# Side-chain substitutions in a minibinder against a DUF1963 domain-containing protein

The target was a DUF1963 domain-containing protein from Bacillales.

Target sequence: MSQLNSQIGGYPSWVQDPAYPLCPCCEQRMRFIGQIDYADFDEYAEGIFYMFICPKDSITATIYQQS

Starting binder sequence: GKLLIYVSDNFRIFVLELGDGRIIIVIVDREGNVFPNVFDLRDKDSDDPPPQQETYSRSMSPDEALDEIEEELADAEDDEDLKLVYILISLIRN

Folding the sequences together gives this model.
């Protein structure tokens, strides 16, 4: 089954302005893990979760944008 | 609730939608580090343009993640949600 807006790896498909987070500890740009379409588990939902990691400080940031 | 699992070479991602609509996203790396994130996206006041929402999670063990999730669910009355949390943690440990 195709999950058009869900992917692990690749590049984010921003539904609002791009919002690459900075690590709160070292202030370096965090590395993109992937994105999950809310519609994958709630077919009427309109939004995407974007996941990022700072491997240096072992912190993740997850950002939700509603379309 | 619902539990979905996304797997890649480098990460396992577990998404749990609780019966009340809260979303738990748990990221697990290849070293077994666990990063739980909780979102409450239930339809609430959006008296301002809805900003993006973000959460940060530090690395922790599966047992620490279970403790944090159980604290988040302390006011939950849905036994099925807690069962799914234990299933999720069991999958992470393996």
């Amino acid at each position: 089954m195709s999950q058009l807006n869900s992917q692990i790896g690749g590049y984010p498909s921003w539904v609002q302005d791009p919002a690459y987070p900075l690590c709160p500890c070292c202030e370096q740009r965090m590395r993109f893990i992937g994105q999950i379409d809310y519609a994958d588990f709630d077919e009427y939902a309109e939004g995407i979760f974007y996941m990022f990691i700072c491997p240096k400080d072992s912190i993740t940031a997850t950002i939700y944008q509603q379309s | 609730g619902k539990l979905l699992i996304y797997v890649s070479d480098n990460f396992r991602i577990f998404v749990l939608e609780l019966g009340d609509g809260r979303i738990i996203i748990v990221i697990v790396d290849r070293e077994g580090n666990v990063f739980p994130n909780v979102f409450d996206l239930r339809d609430k006041d959006s008296d301002d343009p809805p900003p993006q929402q973000e959460t940060y999670s530090r690395s922790m063990s599966p047992d620490e993640a279970l403790d944090e999730i159980e604290e988040e669910l302390a006011d939950a009355e849905d036994d099925e949600d807690l069962k799914l949390v234990y299933i999720l943690i069991s999958l992470i440990r393996n």

Nothing was measured in the laboratory, and all structures and effects on binding described here are computational predictions.

## 1. Positions 13 and 56

Changing binder isoleucine 13 to leucine and tyrosine 56 to isoleucine looked like a step backward in predicted binding. Leu13 kept target Met51 but exchanged Ile36 for Ile8. The Tyr56 ring had rested against target Pro24 and Ala61, whereas the smaller isoleucine only grazed that region. Either loss of fit could have been responsible, and neither substitution was kept.

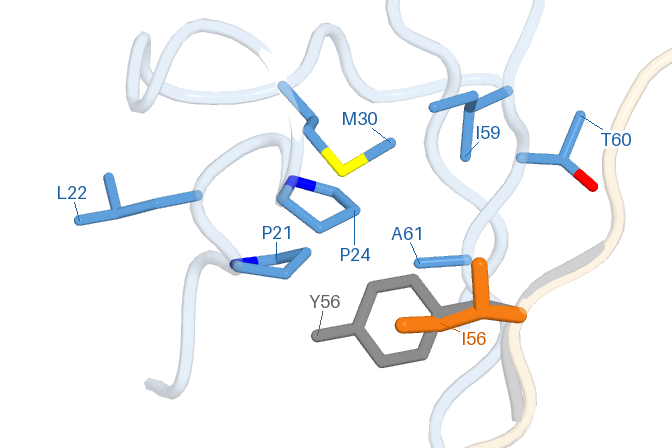
Tyrosine 56 to isoleucine near target Pro24 and Ala61, with the old side chain gray, the new one orange and target residues blue. In every panel, a dashed line is a polar contact in that particular model; the text goes by what most predictions agree on, which may be fewer bonds.

## 2. Position 52

Judged against the best design so far, the glutamine 52 to proline mutant had a predicted grip neither firmer nor looser. In the binder's fifth strand, Gln52 had touched target Ile63 and hydrogen-bonded to Gln65. Proline made only glancing contacts, suggesting that those interactions were dispensable. Glutamine stayed.

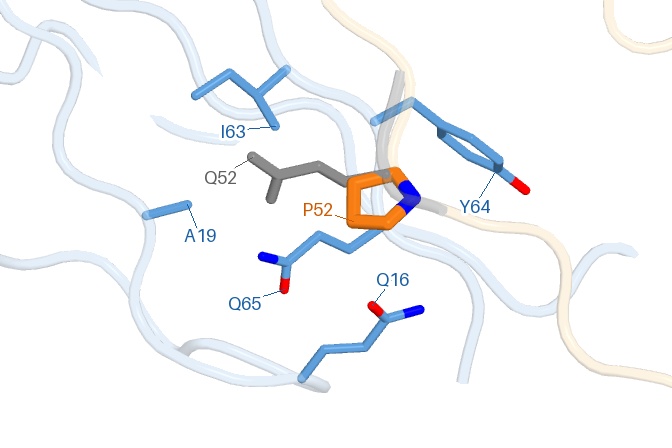
Glutamine 52 to proline, with target Ile63, Tyr64 and Gln65.

## 3. Position 55

For threonine 55 to alanine, binding was expected to hold steady. This fifth-strand residue paired with target Thr62 through a backbone hydrogen bond, which alanine made equally well. Threonine was retained.

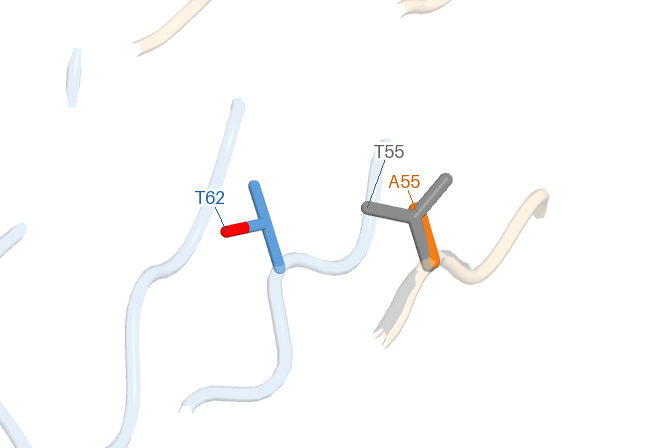
Threonine 55 to alanine, with target Thr62.

## 4. Position 13

The isoleucine 13 to glutamate mutant was a setback in the prediction and was discarded. From the second strand, Ile13 had reached target Ile36 and Met51. Glutamate, like leucine earlier, lost Ile36, and it probably paid a further price for placing a charge against a nonpolar surface.

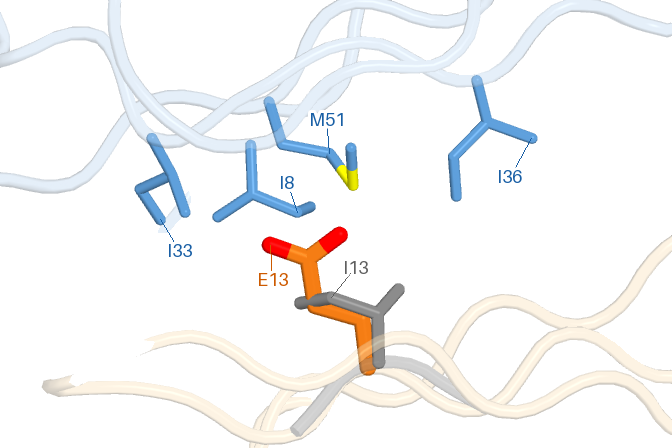
Isoleucine 13 to glutamate, with target Ile36 and Met51.

## 5. Position 55

With threonine 55 changed to leucine, the modelled hold on the target matched that of the best design so far, which stood. The backbone bond to target Thr62 again survived. Since small and large replacements behaved alike, the main chain appeared to do the work here.

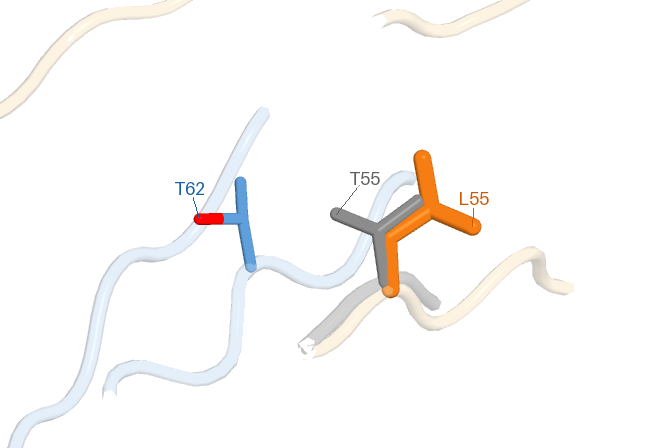
Threonine 55 to leucine, with target Thr62.

## 6. Position 23

For isoleucine 23 to arginine, predicted binding fell, and the mutant was dropped. Ile23, in the third strand, had nestled among target Tyr38, Phe41 and Phe49. Arginine gained a hydrogen bond to Tyr38 but lost Phe41, and binder Leu41 parted from Tyr38. This aromatic cluster seemed ill suited to so long a side chain.

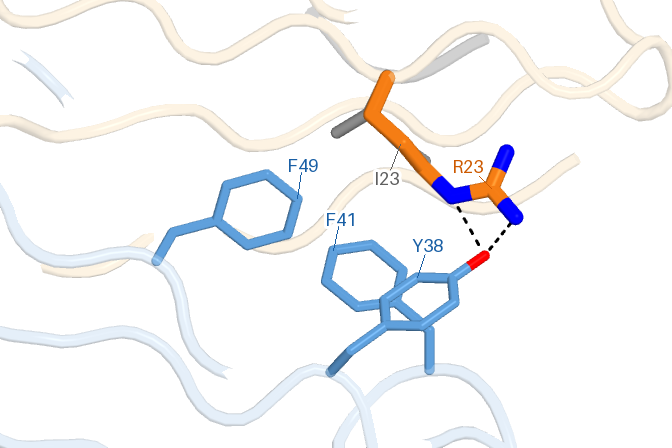
Isoleucine 23 to arginine, with target Tyr38, Phe41 and Phe49.

## 7. Position 17

The glutamate 17 to leucine mutant emerged as a predicted improvement and became the best design so far. Glu17, in the second strand, had lain against target Phe41 with its negative charge close to target Asp42. Leucine preserved the Phe41 contact, so the gain plausibly came from removing the repulsion and offering the ring a nonpolar partner.

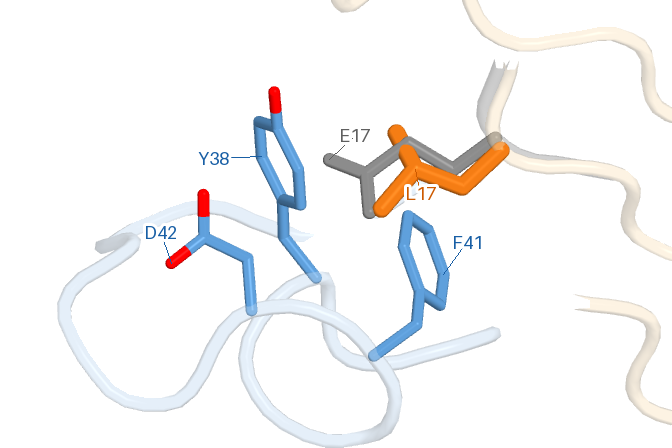
Glutamate 17 to leucine, with target Phe41 and Asp42.

## 8. Positions 41 and 54

Relative to the Leu17 design, changing leucine 41 to isoleucine and glutamate 54 to arginine gave a far looser predicted hold. The binder's loop residue Leu41 had spanned target Tyr38, Phe49 and Tyr64; isoleucine, branching nearer the backbone, missed Tyr38. Arg54 kept target Ile63 and added Pro21. The cost could not be apportioned between the substitutions, and both were abandoned.

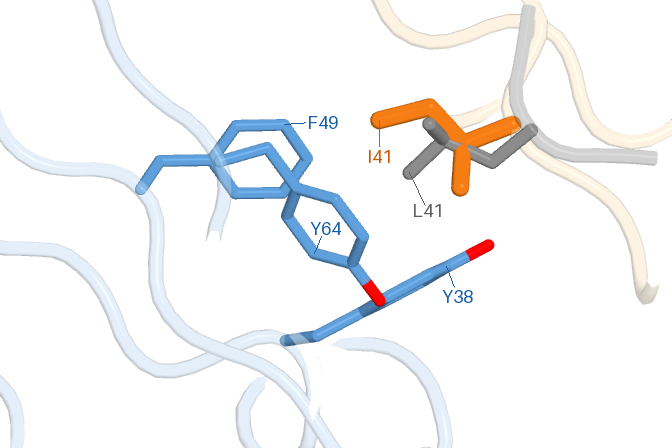
Leucine 41 to isoleucine, with target Tyr38, Phe49 and Tyr64.

## 9. Position 41

For leucine 41 to methionine, binding was expected to weaken, so leucine remained. Methionine reached target Tyr38 and Tyr64 but not Phe49, and hydrogen bonds from binder Asn37 and Gln52 also lapsed. Each replacement for Leu41 had given up part of the aromatic surface, implying that shape mattered as well as hydrophobicity.

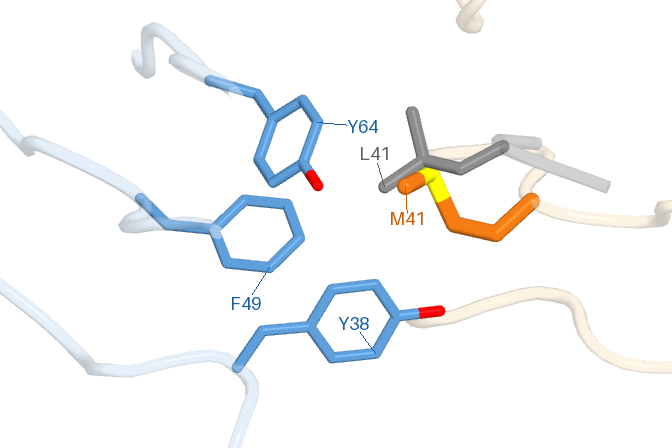
Leucine 41 to methionine, with target Tyr38, Phe49 and Tyr64.

## 10. Position 23

The isoleucine 23 to tyrosine mutant was a large step backward in the model and was set aside. Tyrosine still met target Tyr38, Phe41 and Phe49, so the contacts did not explain the decline. Both it and arginine were bulkier and more polar than isoleucine, which may have counted against them.

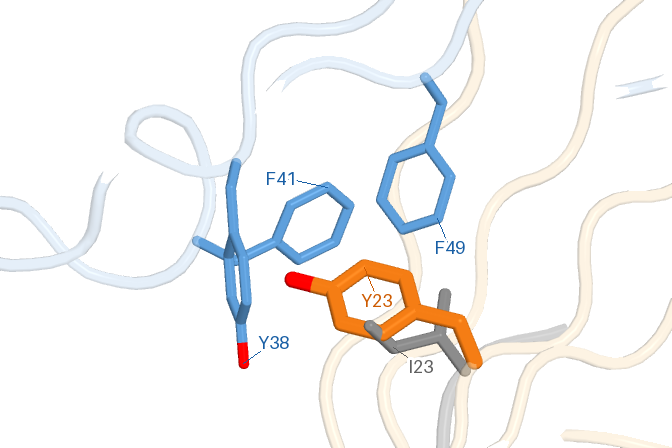
Isoleucine 23 to tyrosine, with target Tyr38, Phe41 and Phe49.

## 11. Positions 35 and 44

Against the best design so far, changing phenylalanine 35 to glutamine and lysine 44 to arginine loosened the predicted grip. In the fourth strand, Phe35 had covered target Ile53, Ser58, Ile59 and Thr60. Glutamine formed hydrogen bonds to Ser58 and Thr60 but left Ile53, while Arg44, in a loop, made fuller contact with target Gln66. The new bonds may not have repaid the lost nonpolar contact, although neither substitution was tested alone. Neither was kept.

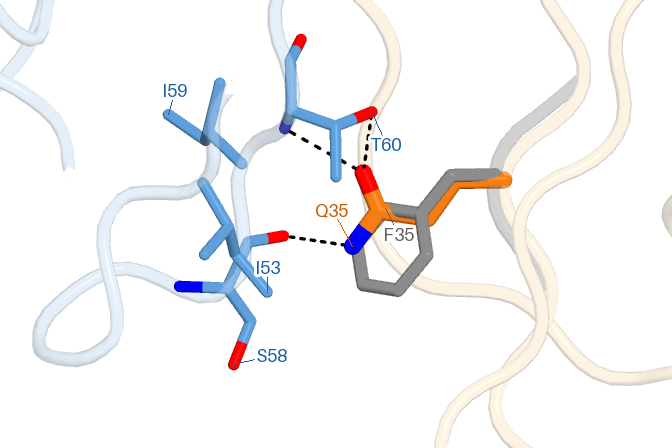
Phenylalanine 35 to glutamine, with target Ile53, Ser58, Ile59 and Thr60.

## 12. Position 6

For tyrosine 6 to phenylalanine, computed binding declined. The ring, on the first strand, still lay against target Ile8 and Ile36, but without its hydroxyl it could not hydrogen-bond to target Asp40. That bond was the likeliest loss, though binder Ile23 also slipped from target Phe41. Tyrosine was retained.

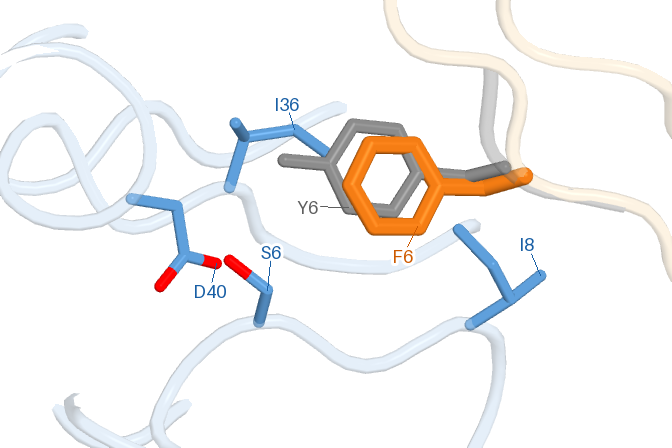
Tyrosine 6 to phenylalanine, with target Ile8, Ile36 and Asp40.

## 13. Position 58

The arginine 58 to lysine mutant made no appreciable predicted difference and was not adopted. Both side chains carried a positive charge and only brushed target Ser58 and Ile59, leaving little to gain or lose.

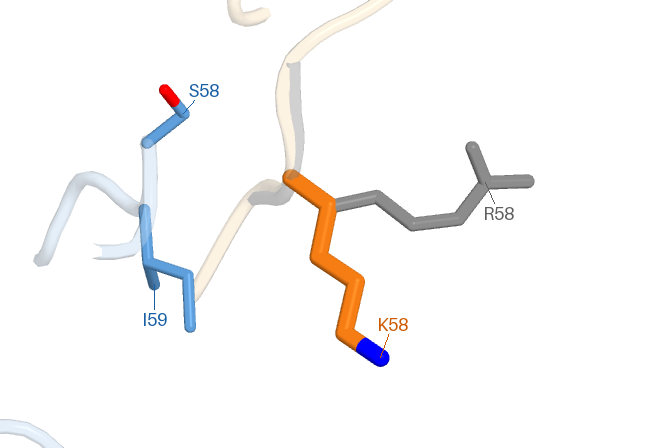
Arginine 58 to lysine, with target Ser58 and Ile59.

## 14. Positions 4 and 54

With leucine 4 changed to alanine and glutamate 54 to lysine, the modelled hold was looser than in the best design so far. On the first strand, Ala4 still touched target Phe41 but fell short of Asp40, and Lys54 lost target Ile63. Both mutants with a positive residue at 54 had fared poorly, but each carried another substitution, so the cause remained open. This pair was discarded.

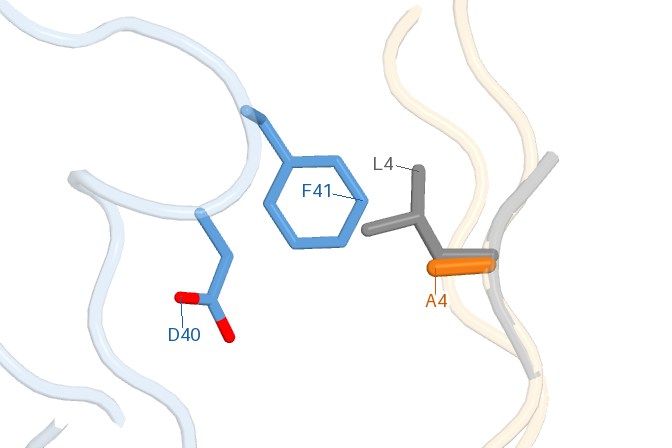
Leucine 4 to alanine, with target Asp40 and Phe41.

## 15. Position 37

For asparagine 37 to aspartate, binding was expected to stay level. Asn37, in the fourth strand, had hydrogen-bonded to target Thr62, which aspartate scarcely reached. That bond apparently contributed little. Asparagine stayed.

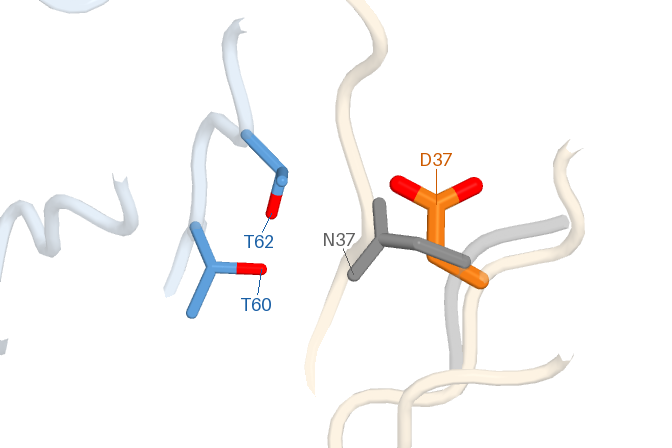
Asparagine 37 to aspartate, with target Thr60 and Thr62.

## 16. Position 11

The phenylalanine 11 to tyrosine mutant came out even in the prediction and was not carried forward. Either ring lay against target Ile33 and Ile53 from this binder loop, and the added hydroxyl found no partner on the target.

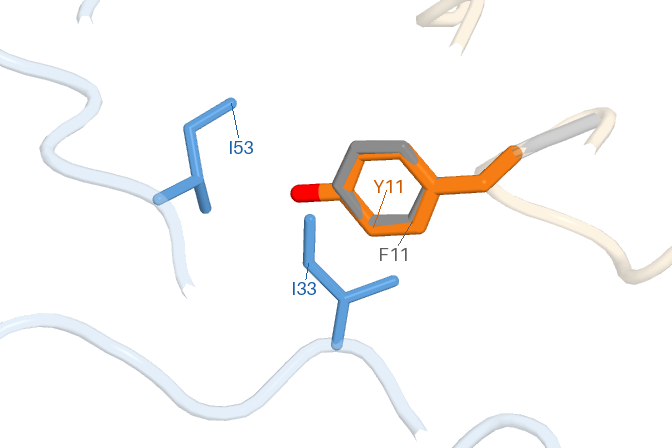
Phenylalanine 11 to tyrosine, with target Ile33 and Ile53.

## 17. Positions 37 and 52

Compared with the best design so far, changing asparagine 37 to histidine and glutamine 52 to threonine firmed the predicted hold, and both were kept. His37 hydrogen-bonded to target Thr60 as well as Thr62 and laid its ring along them and Ala61. Thr52 still touched target Gln65 but gave up the hydrogen bond and the Ile63 contact, while binder Thr55 gained a bond to the Thr62 backbone. The broader reach of histidine offered a plausible explanation, but its effect was never isolated.

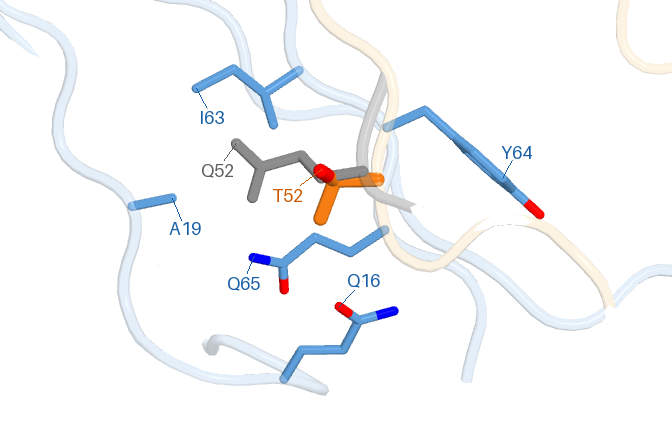
Glutamine 52 to threonine, with target Ile63, Tyr64 and Gln65.

## Final design and the preferences of the target

The best design overall combined glutamate 17 to leucine, asparagine 37 to histidine and glutamine 52 to threonine. It was predicted to bind far better than the starting design, and its interface was modelled with confidence.

Final binder sequence: GKLLIYVSDNFRIFVLLLGDGRIIIVIVDREGNVFPHVFDLRDKDSDDPPPTQETYSRSMSPDEALDEIEEELADAEDDEDLKLVYILISLIRN

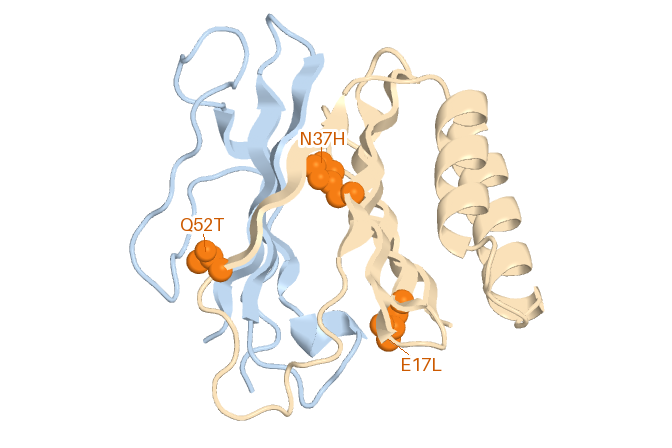
The final complex, with the target pale blue, the binder pale orange and the side chains that differ from the start as orange spheres.

The predictions favored closely fitted aliphatic side chains against target Tyr38, Phe41, Phe49 and Tyr64: isoleucine at binder position 23, leucine at 41 and, near target Asp42, an uncharged leucine at 17. On the nonpolar surface formed by target Ile8, Ile33, Ile36, Met51 and Ile53, they favored isoleucine at 13 and a tyrosine at 6 able to bond to Asp40, and accepted either phenylalanine or tyrosine at 11.

The binder's fifth strand paired with target Thr60, Thr62 and Tyr64 through its backbone, and positions 52, 55 and 58 tolerated the substitutions tried. Histidine at 37 and the retention of Leu4, Phe35, Glu54 and Tyr56 were supported only by paired substitutions. The predictions argued against negative charge at 13 or 17, bulkier residues at 23, reshaping Leu41, and trading nonpolar contact for new hydrogen bonds.